Substitutions in a minibinder against a Fibrobacter DUF3990 protein

The target was a DUF3990 domain-containing protein from Fibrobacter.

Target sequence: MILYHGSNCEIDKIDLSKCKPFKDFGQSFYLTTILHQAQEMANKVADRFGGSPVVNVYEFDFEKAQGLHIKEFPSADKEWAEFVMANRSRANEHPADAYDLIIGPVANDDIATLFRTFSMGIIAIDDLVKGLKYRKLSNQYAFRTVDAISLLQRRGTV

Starting binder sequence: GKQSEEEDKAFVAEAEALLEEATKKLDSDKSLSEEEKQRKKNSAYVAFETHLKEYAEDQASGPW

This is the structural model for those sequences.
Amino acid sequence: MILYHGSNCEIDKIDLSKCKPFKDFGQSFYLTTILHQAQEMANKVADRFGGSPVVNVYEFDFEKAQGLHIKEFPSADKEWAEFVMANRSRANEHPADAYDLIIGPVANDDIATLFRTFSMGIIAIDDLVKGLKYRKLSNQYAFRTVDAISLLQRRGTV
Amino acid sequence: GKQSEEEDKAFVAEAEALLEEATKKLDSDKSLSEEEKQRKKNSAYVAFETHLKEYAEDQASGPW
Repeated sequence: MILYHGSNCEIDKIDLSKCKPFKDFGQSFYLTTILHQAQEMANKVADRFGGSPVVNVYEFDFEKAQGLHIKEFPSADKEWAEFVMANRSRANEHPADAYDLIIGPVANDDIATLFRTFSMGIIAIDDLVKGLKYRKLSNQYAFRTVDAISLLQRRGTV
Repeated sequence: GKQSEEEDKAFVAEAEALLEEATKKLDSDKSLSEEEKQRKKNSAYVAFETHLKEYAEDQASGPW
């Protein structure tokens, strides 16, 4: 399957130590099946850090993924929201998990606002869960380990 | 660039508006003592400061 990563540079060798901490699924290399989502990310990265927008293209062999611990979130539900908020928090220690790859919805700007509204005490947890909406065309594949990264093959840029 | 500056300003404005909304909601809550209101306002302010700090760190951490 084809996965995309939006950046300001070509990424031939993936270095997990360069990946940002405190993202939705923790410190990971984040890919998407949605080209437009990766293009928007590339534009944002280039605007903030300079350079030109670059969408890196990878082939992922899901058939070889049998040895990986994979977590899938089918929707932006309570379990997903609690997991995302825990990974984004600097104030909490995060229990280690054994997942090599995590797949699920993206916490877009509207969802991030809901998280902040909840954290500031304006709404309760049930209101947060009711306010959660899964965007039909959003997804992320968080590659968290060298074993997961080893199943990616670079196919160039678009 | 210009889009990043607009995003940064919008984030700060949103965080300030949320803090103001939290404060107004607490002031209007007749079920809370004045001491409880002040404790919850302090918690909202801490969350606000935390969100500003985390946003700044995220924006500085590079393109990966």

All structures and binding effects described here were predicted from modelled interfaces, and none was measured.

The first mutant, D8E, ranked worse than the starting sequence. Asp8, in the binder's first helix, had formed a salt bridge with target Arg48. Glutamate kept the charge but added a methylene, which may have spoiled the spacing, although the mutant could not be placed on the target reliably enough to check.

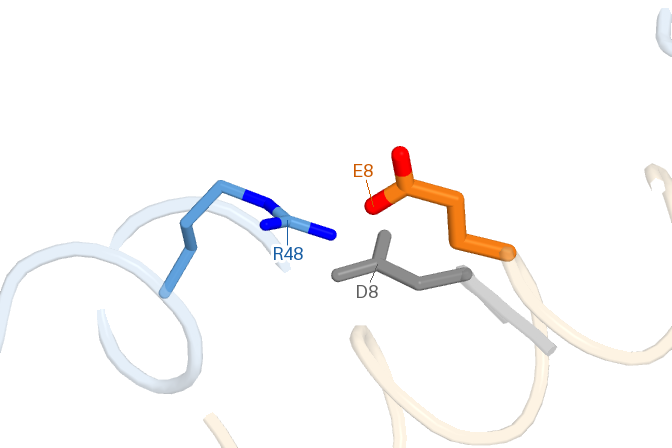
D8E beside target Arg48, overlaid on the parent pose, with the old side chain gray, the new one orange and the target residue blue. Each close-up shows one of several predicted models, with close polar atoms joined by dashes; some don't hold up in repeat predictions, and the text doesn't count them.

F11E left predicted affinity about unchanged, and the parent sequence was kept. Phe11, further along the first helix, had lain against target Arg116, and glutamate formed a salt bridge with the same residue. Arginine can pair with an aromatic face or a carboxylate, and here the two seemed roughly equivalent.

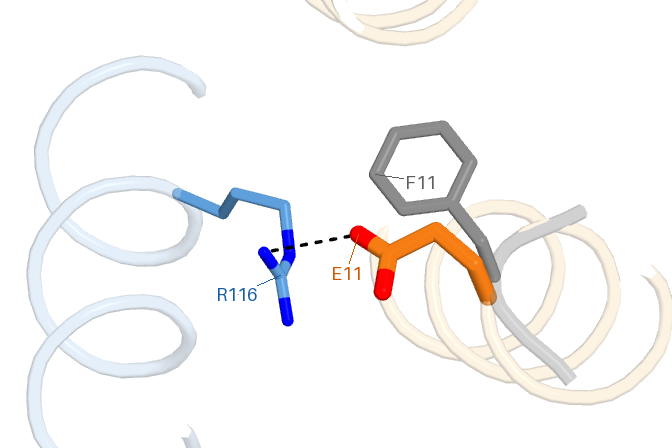
F11E with target Arg116.

With F11S+L19M, computed binding went down. In the parent sequence, Phe11 rested on target Arg116 and Leu19 on target Met120, but the mutant had no well-defined binding mode. Serine was probably too short to reach the arginine, though its effect could not be separated from that of the more flexible methionine.

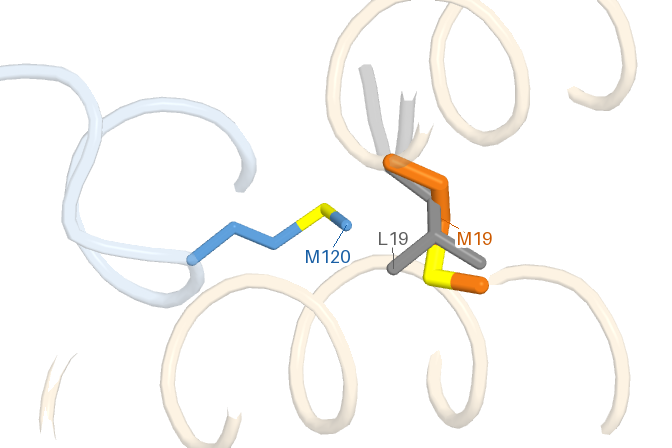
L19M near target Met120, overlaid on the parent pose.

D8Q+H51W was predicted to destabilize the complex. Glutamine removed the charge that had paired with target Arg48. Tryptophan replaced His51 of the binder's second helix, which had packed against target Arg116 and Met120 and hydrogen-bonded to Ser119. The mutant's placement was uncertain, and the lost charge, the larger ring or both could have been responsible.

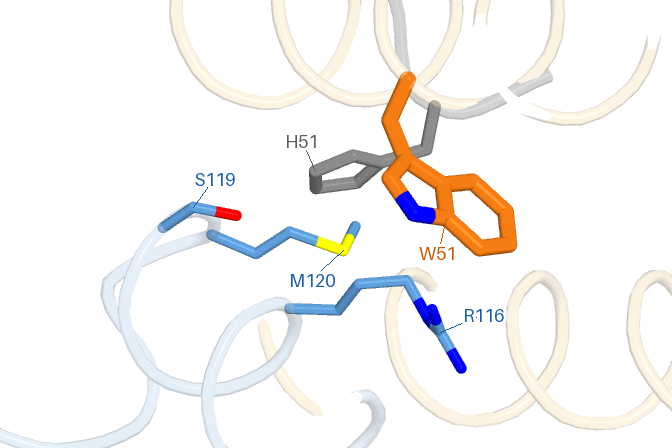
H51W superimposed on the parent pose, with target Arg116, Ser119 and Met120.

E21V ranked far better and became the parent sequence. This first-helix position touched target Ile122 both before and after the substitution, so the gain probably came from the character of the contact. Valine offered isoleucine a compact hydrocarbon surface, whereas glutamate had held a charge beside a nonpolar patch.

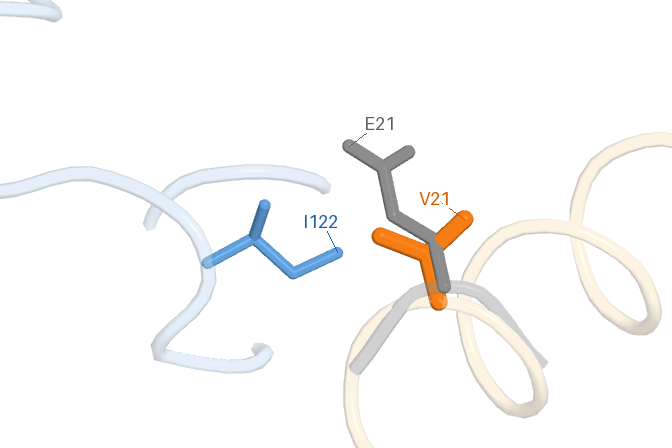
E21V against target Ile122.

Predicted affinity decreased sharply for F11W+W64I. Trp64, at the end of the binder's C-terminal loop, had nestled among target Ile11, Ile14, Asp15, Lys18, Cys19 and Phe29. The mutant shrank that side chain while enlarging the ring facing target Arg116. It gave no dependable model of the complex, leaving the share of each substitution unknown.

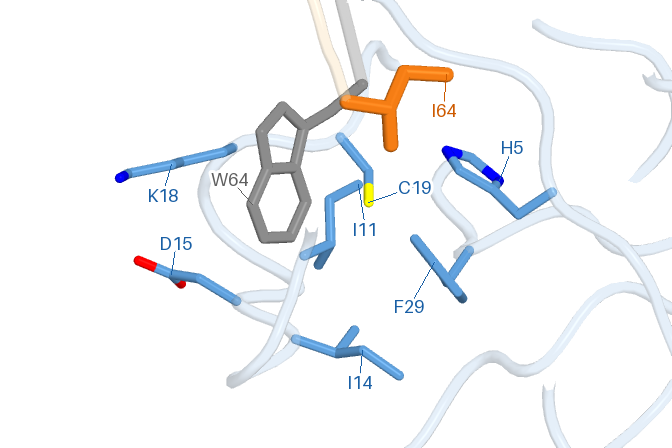
W64I among target His5, Ile11, Ile14, Asp15, Lys18, Cys19 and Phe29.

A44Y ranked far worse than the parent sequence. Ala44, in the second helix, had only grazed target Met120, while tyrosine packed against both Met120 and Ile122. Binder Leu18 picked up target Thr117, but binder Leu19 lost Met120, Val21 lost Ile122, and Glu14 lost its salt bridge to Arg116. The large ring appeared to have wedged into a patch that was already well occupied, disturbing the first helix.

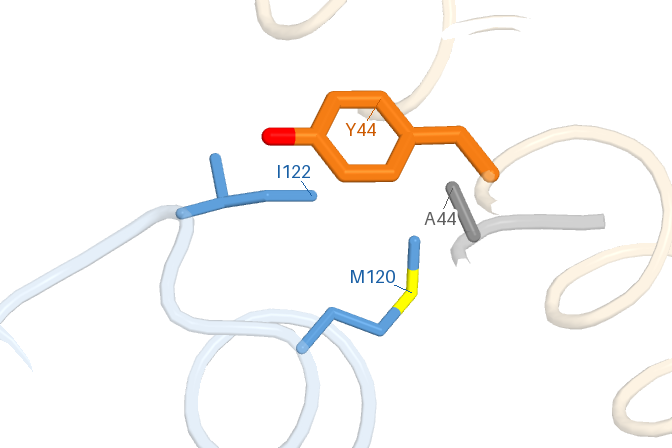
A44Y with target Met120 and Ile122.

F48Y+E54D increased predicted affinity, and both second-helix substitutions joined E21V in the parent sequence. Binder residue 48 made only glancing contact with target Met120, whether phenylalanine or tyrosine. Glu54 had leaned on target Arg90 in the preceding parent, and the shorter aspartate kept that contact and added a salt bridge. This was the more visible change, but the double mutant alone could not show which substitution mattered.

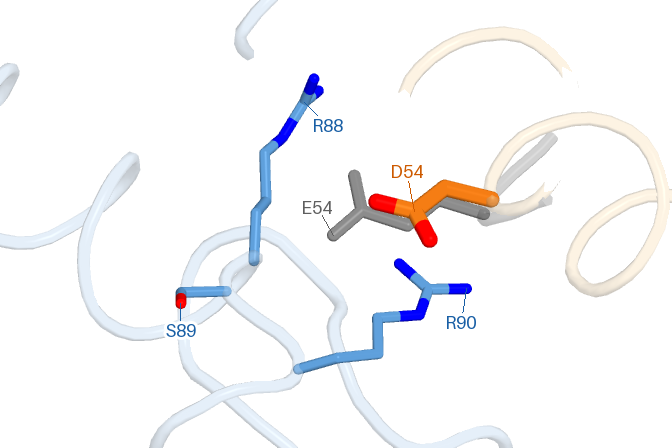
E54D beside target Arg88, Ser89 and Arg90.

S4A made little difference to computed binding and was not carried forward. Near the start of the first helix, alanine gave up serine's side-chain hydrogen bond to target Asp47 but retained the backbone bond and the packing against target Arg48. New interactions may have compensated: the backbone of binder Gln3 bonded to Asp47, and binder Glu7 formed a salt bridge with Arg48.

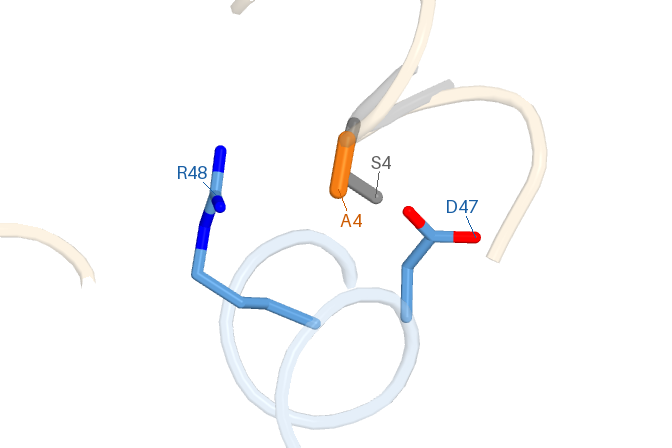
S4A with target Asp47 and Arg48.

E14H+P63S was predicted to destabilize the complex severely. Binder Glu14 had packed against and hydrogen-bonded to target Thr113 while pairing with Arg116, and Pro63 in the binder's tail had rested on target Asn8 and Phe49. No convincing bound arrangement emerged. Histidine lacks the negative charge and serine lacks proline's rigidity, so either loss could have contributed.

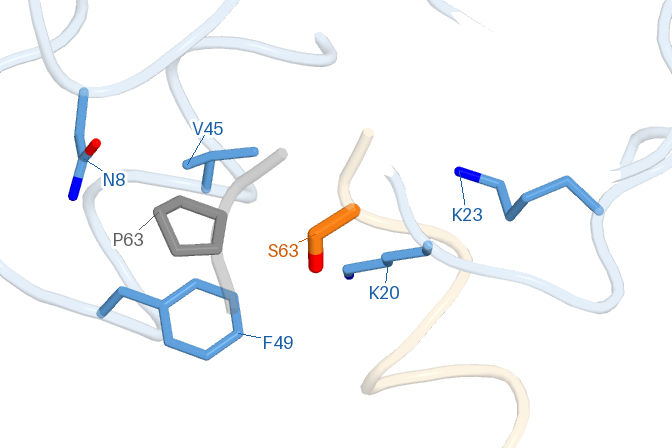
P63S overlaid on the parent pose, with target Asn8, Lys20, Lys23, Val45 and Phe49.

V21I ranked about level with the parent sequence, so valine stayed. Isoleucine covered target Ile122 as valine had, and binder Tyr48 settled more fully against target Met120. A small branched hydrophobic residue apparently sufficed at position 21, with little to gain from another carbon.

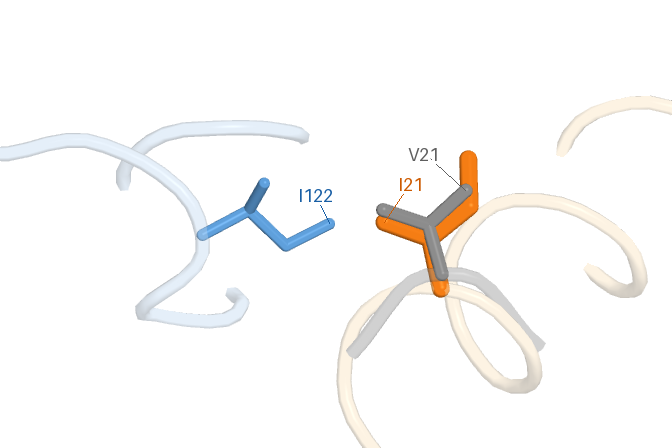
V21I against target Ile122.

Computed binding went down steeply with F11V. Unlike phenylalanine, valine made no consistent contact with target Arg116. Binder Leu18 also lost Arg116, and His51 lost both its hydrogen bond to target Ser119 and its packing on Met120. Gains from binder Gln3 to target Asp47 and from Glu7 to Arg48 did not make up for this. Given that glutamate had been tolerated earlier, position 11 seemed to need a side chain able to reach and engage the arginine, perhaps steadying the neighboring contacts as well.

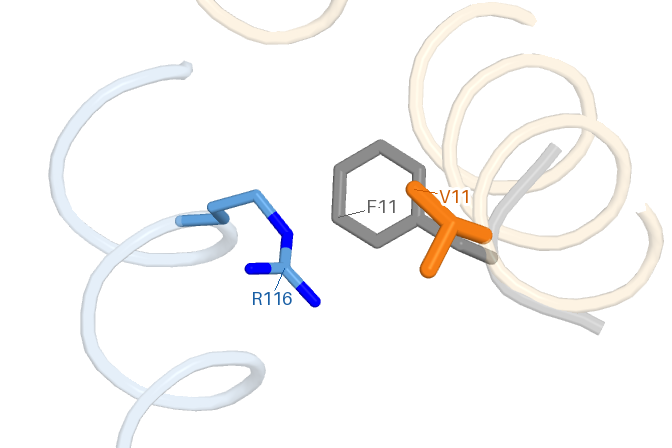
F11V with target Arg116.

For W64L, predicted affinity held roughly steady, and the parent sequence kept its tryptophan. Leucine retained the packing against target Lys18 and Cys19 and the main-chain hydrogen bond with Lys20, while losing Ile11, Ile14, Asp15 and Phe29. The broad footprint of tryptophan thus seemed to be worth less than it looked. That cast suspicion on F11W in the earlier F11W+W64I mutant, although isoleucine branches differently and need not behave like leucine.

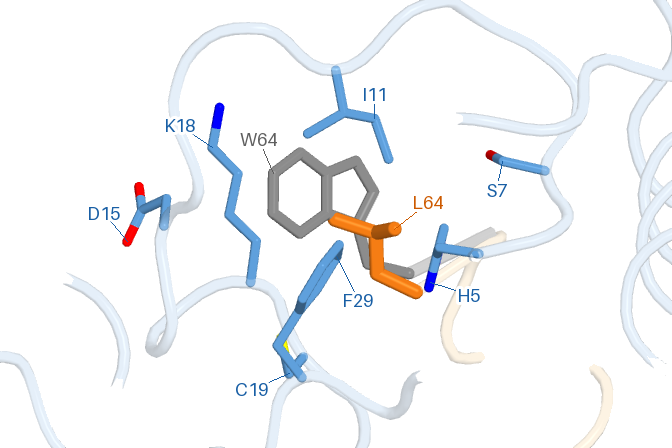
W64L among target His5, Ser7, Ile11, Asp15, Lys18, Cys19 and Phe29.

The V21E+H51F mutant ranked far worse. It returned a charge to the position facing target Ile122 and removed the imidazole that had bonded to target Ser119, and its position on the target was poorly defined. Reversing the favorable E21V substitution plausibly explained much of the drop, so the cost of phenylalanine at binder position 51 remained unclear.

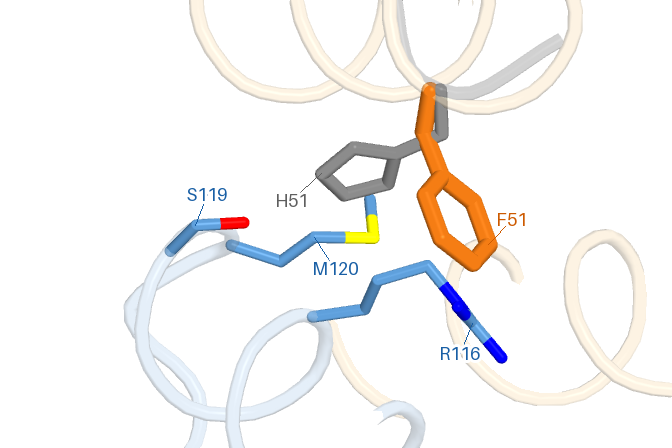
H51F superimposed on the parent pose, with target Arg116, Ser119 and Met120.

L18P+D54T brought a large decrease in predicted affinity. Binder Leu18 had sat among target Arg116, Met120 and Ile122, and Asp54 had paired with target Arg90. The mutant yielded no trustworthy complex to inspect. Proline, which lacks the amide hydrogen needed in mid-helix, was the natural suspect, but threonine removed a charge at the same time.

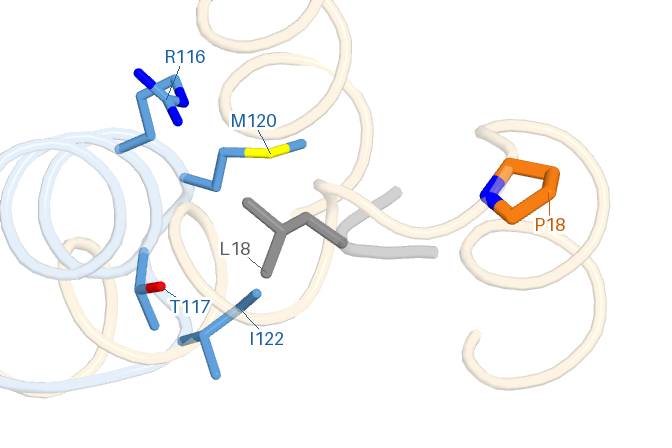
L18P overlaid on the parent pose, with target Arg116, Thr117, Met120 and Ile122.

The reversion D54E had no appreciable effect on computed binding, and aspartate was retained. Glutamate still lay against target Arg90, with a backbone hydrogen bond in place of the salt bridge, while binder Trp64 lost its main-chain bond to target Lys20. Because this mutant still carried Tyr48, it suggested that F48Y had supplied much of the gain from F48Y+E54D. The tyrosine's marginal contact with the target did not explain why.

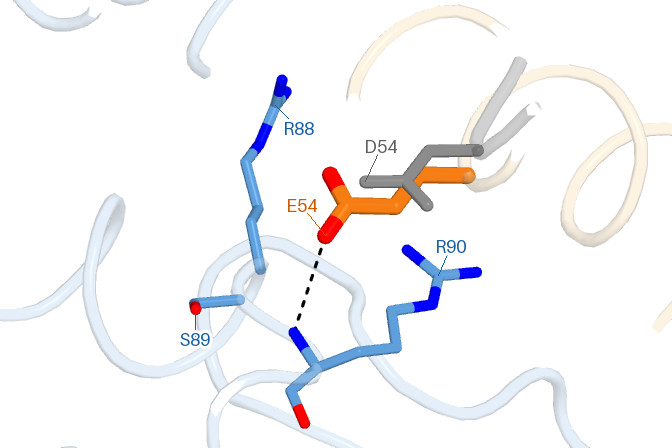
D54E beside target Arg88, Ser89 and Arg90.

V21F+H51Y was predicted to destabilize the complex greatly. Phe21 still touched target Ile122, and Tyr51 kept the contact with target Arg116 and a hydrogen bond to Ser119, though it now packed against Ser119 instead of Met120. Target Met120 also lost binder Leu19 and met Ala47 and Tyr48. The larger rings may have shifted how the helices sat over this patch, but neither was tested alone.

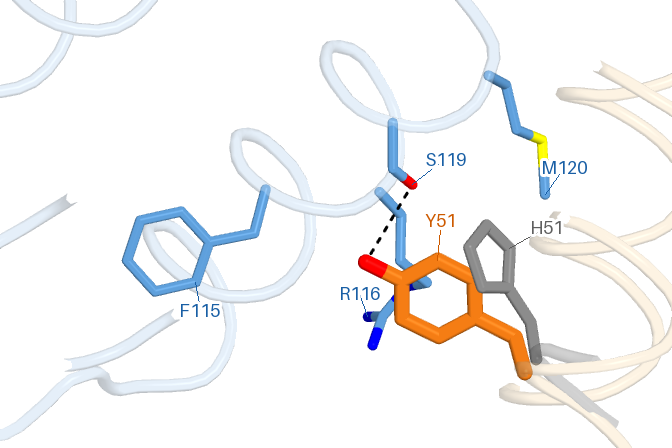
H51Y with target Phe115, Arg116, Ser119 and Met120.

The best design overall was E21V+F48Y+E54D, which ranked far better than the starting sequence and had a confidently predicted interface.

Final binder sequence: GKQSEEEDKAFVAEAEALLEVATKKLDSDKSLSEEEKQRKKNSAYVAYETHLKDYAEDQASGPW

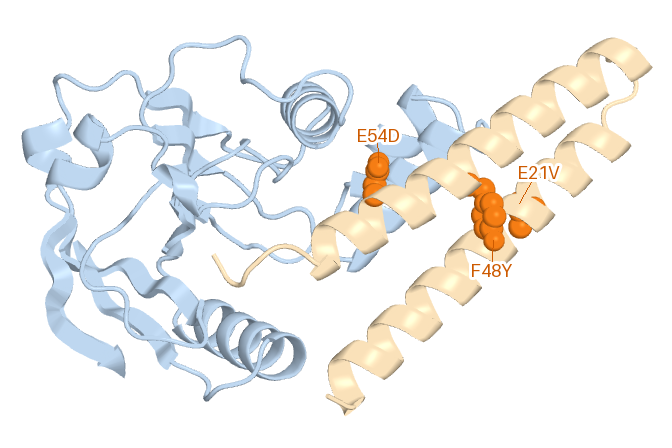
The whole final complex, with the target pale blue, the binder pale orange and the side chains from E21V+F48Y+E54D as orange spheres.

Taken together, the predictions favored a close, uncrowded fit over target Arg116, Ser119, Met120 and Ile122. Binder Leu18, Leu19 and Ala22 supplied nonpolar packing there, and the clearest preference was for valine or isoleucine over glutamate at position 21. Position 11 did best with a residue that engaged Arg116, either phenylalanine or glutamate. Alanine was preferred to tyrosine at 44, and tyrosine appeared helpful at 48. Histidine remained the safest choice at 51, although its replacements were only tested alongside other substitutions.

Around that patch, the favored designs met the target's arginines with acidic residues: Asp8 for Arg48, Glu14 for Arg116, and Glu57, Asp58 and either acid at 54 for Arg90. The binder's ends allowed some freedom, accepting alanine at 4 and leucine at 64. The predictions argued against a charge beside target Ile122, a short side chain at binder position 11, a longer acid at 8 and added bulk at 44. With less certainty, because the evidence came from double mutants, they also disfavored larger rings at 21 and 51, a proline within the first helix and the loss of Glu14 or Pro63.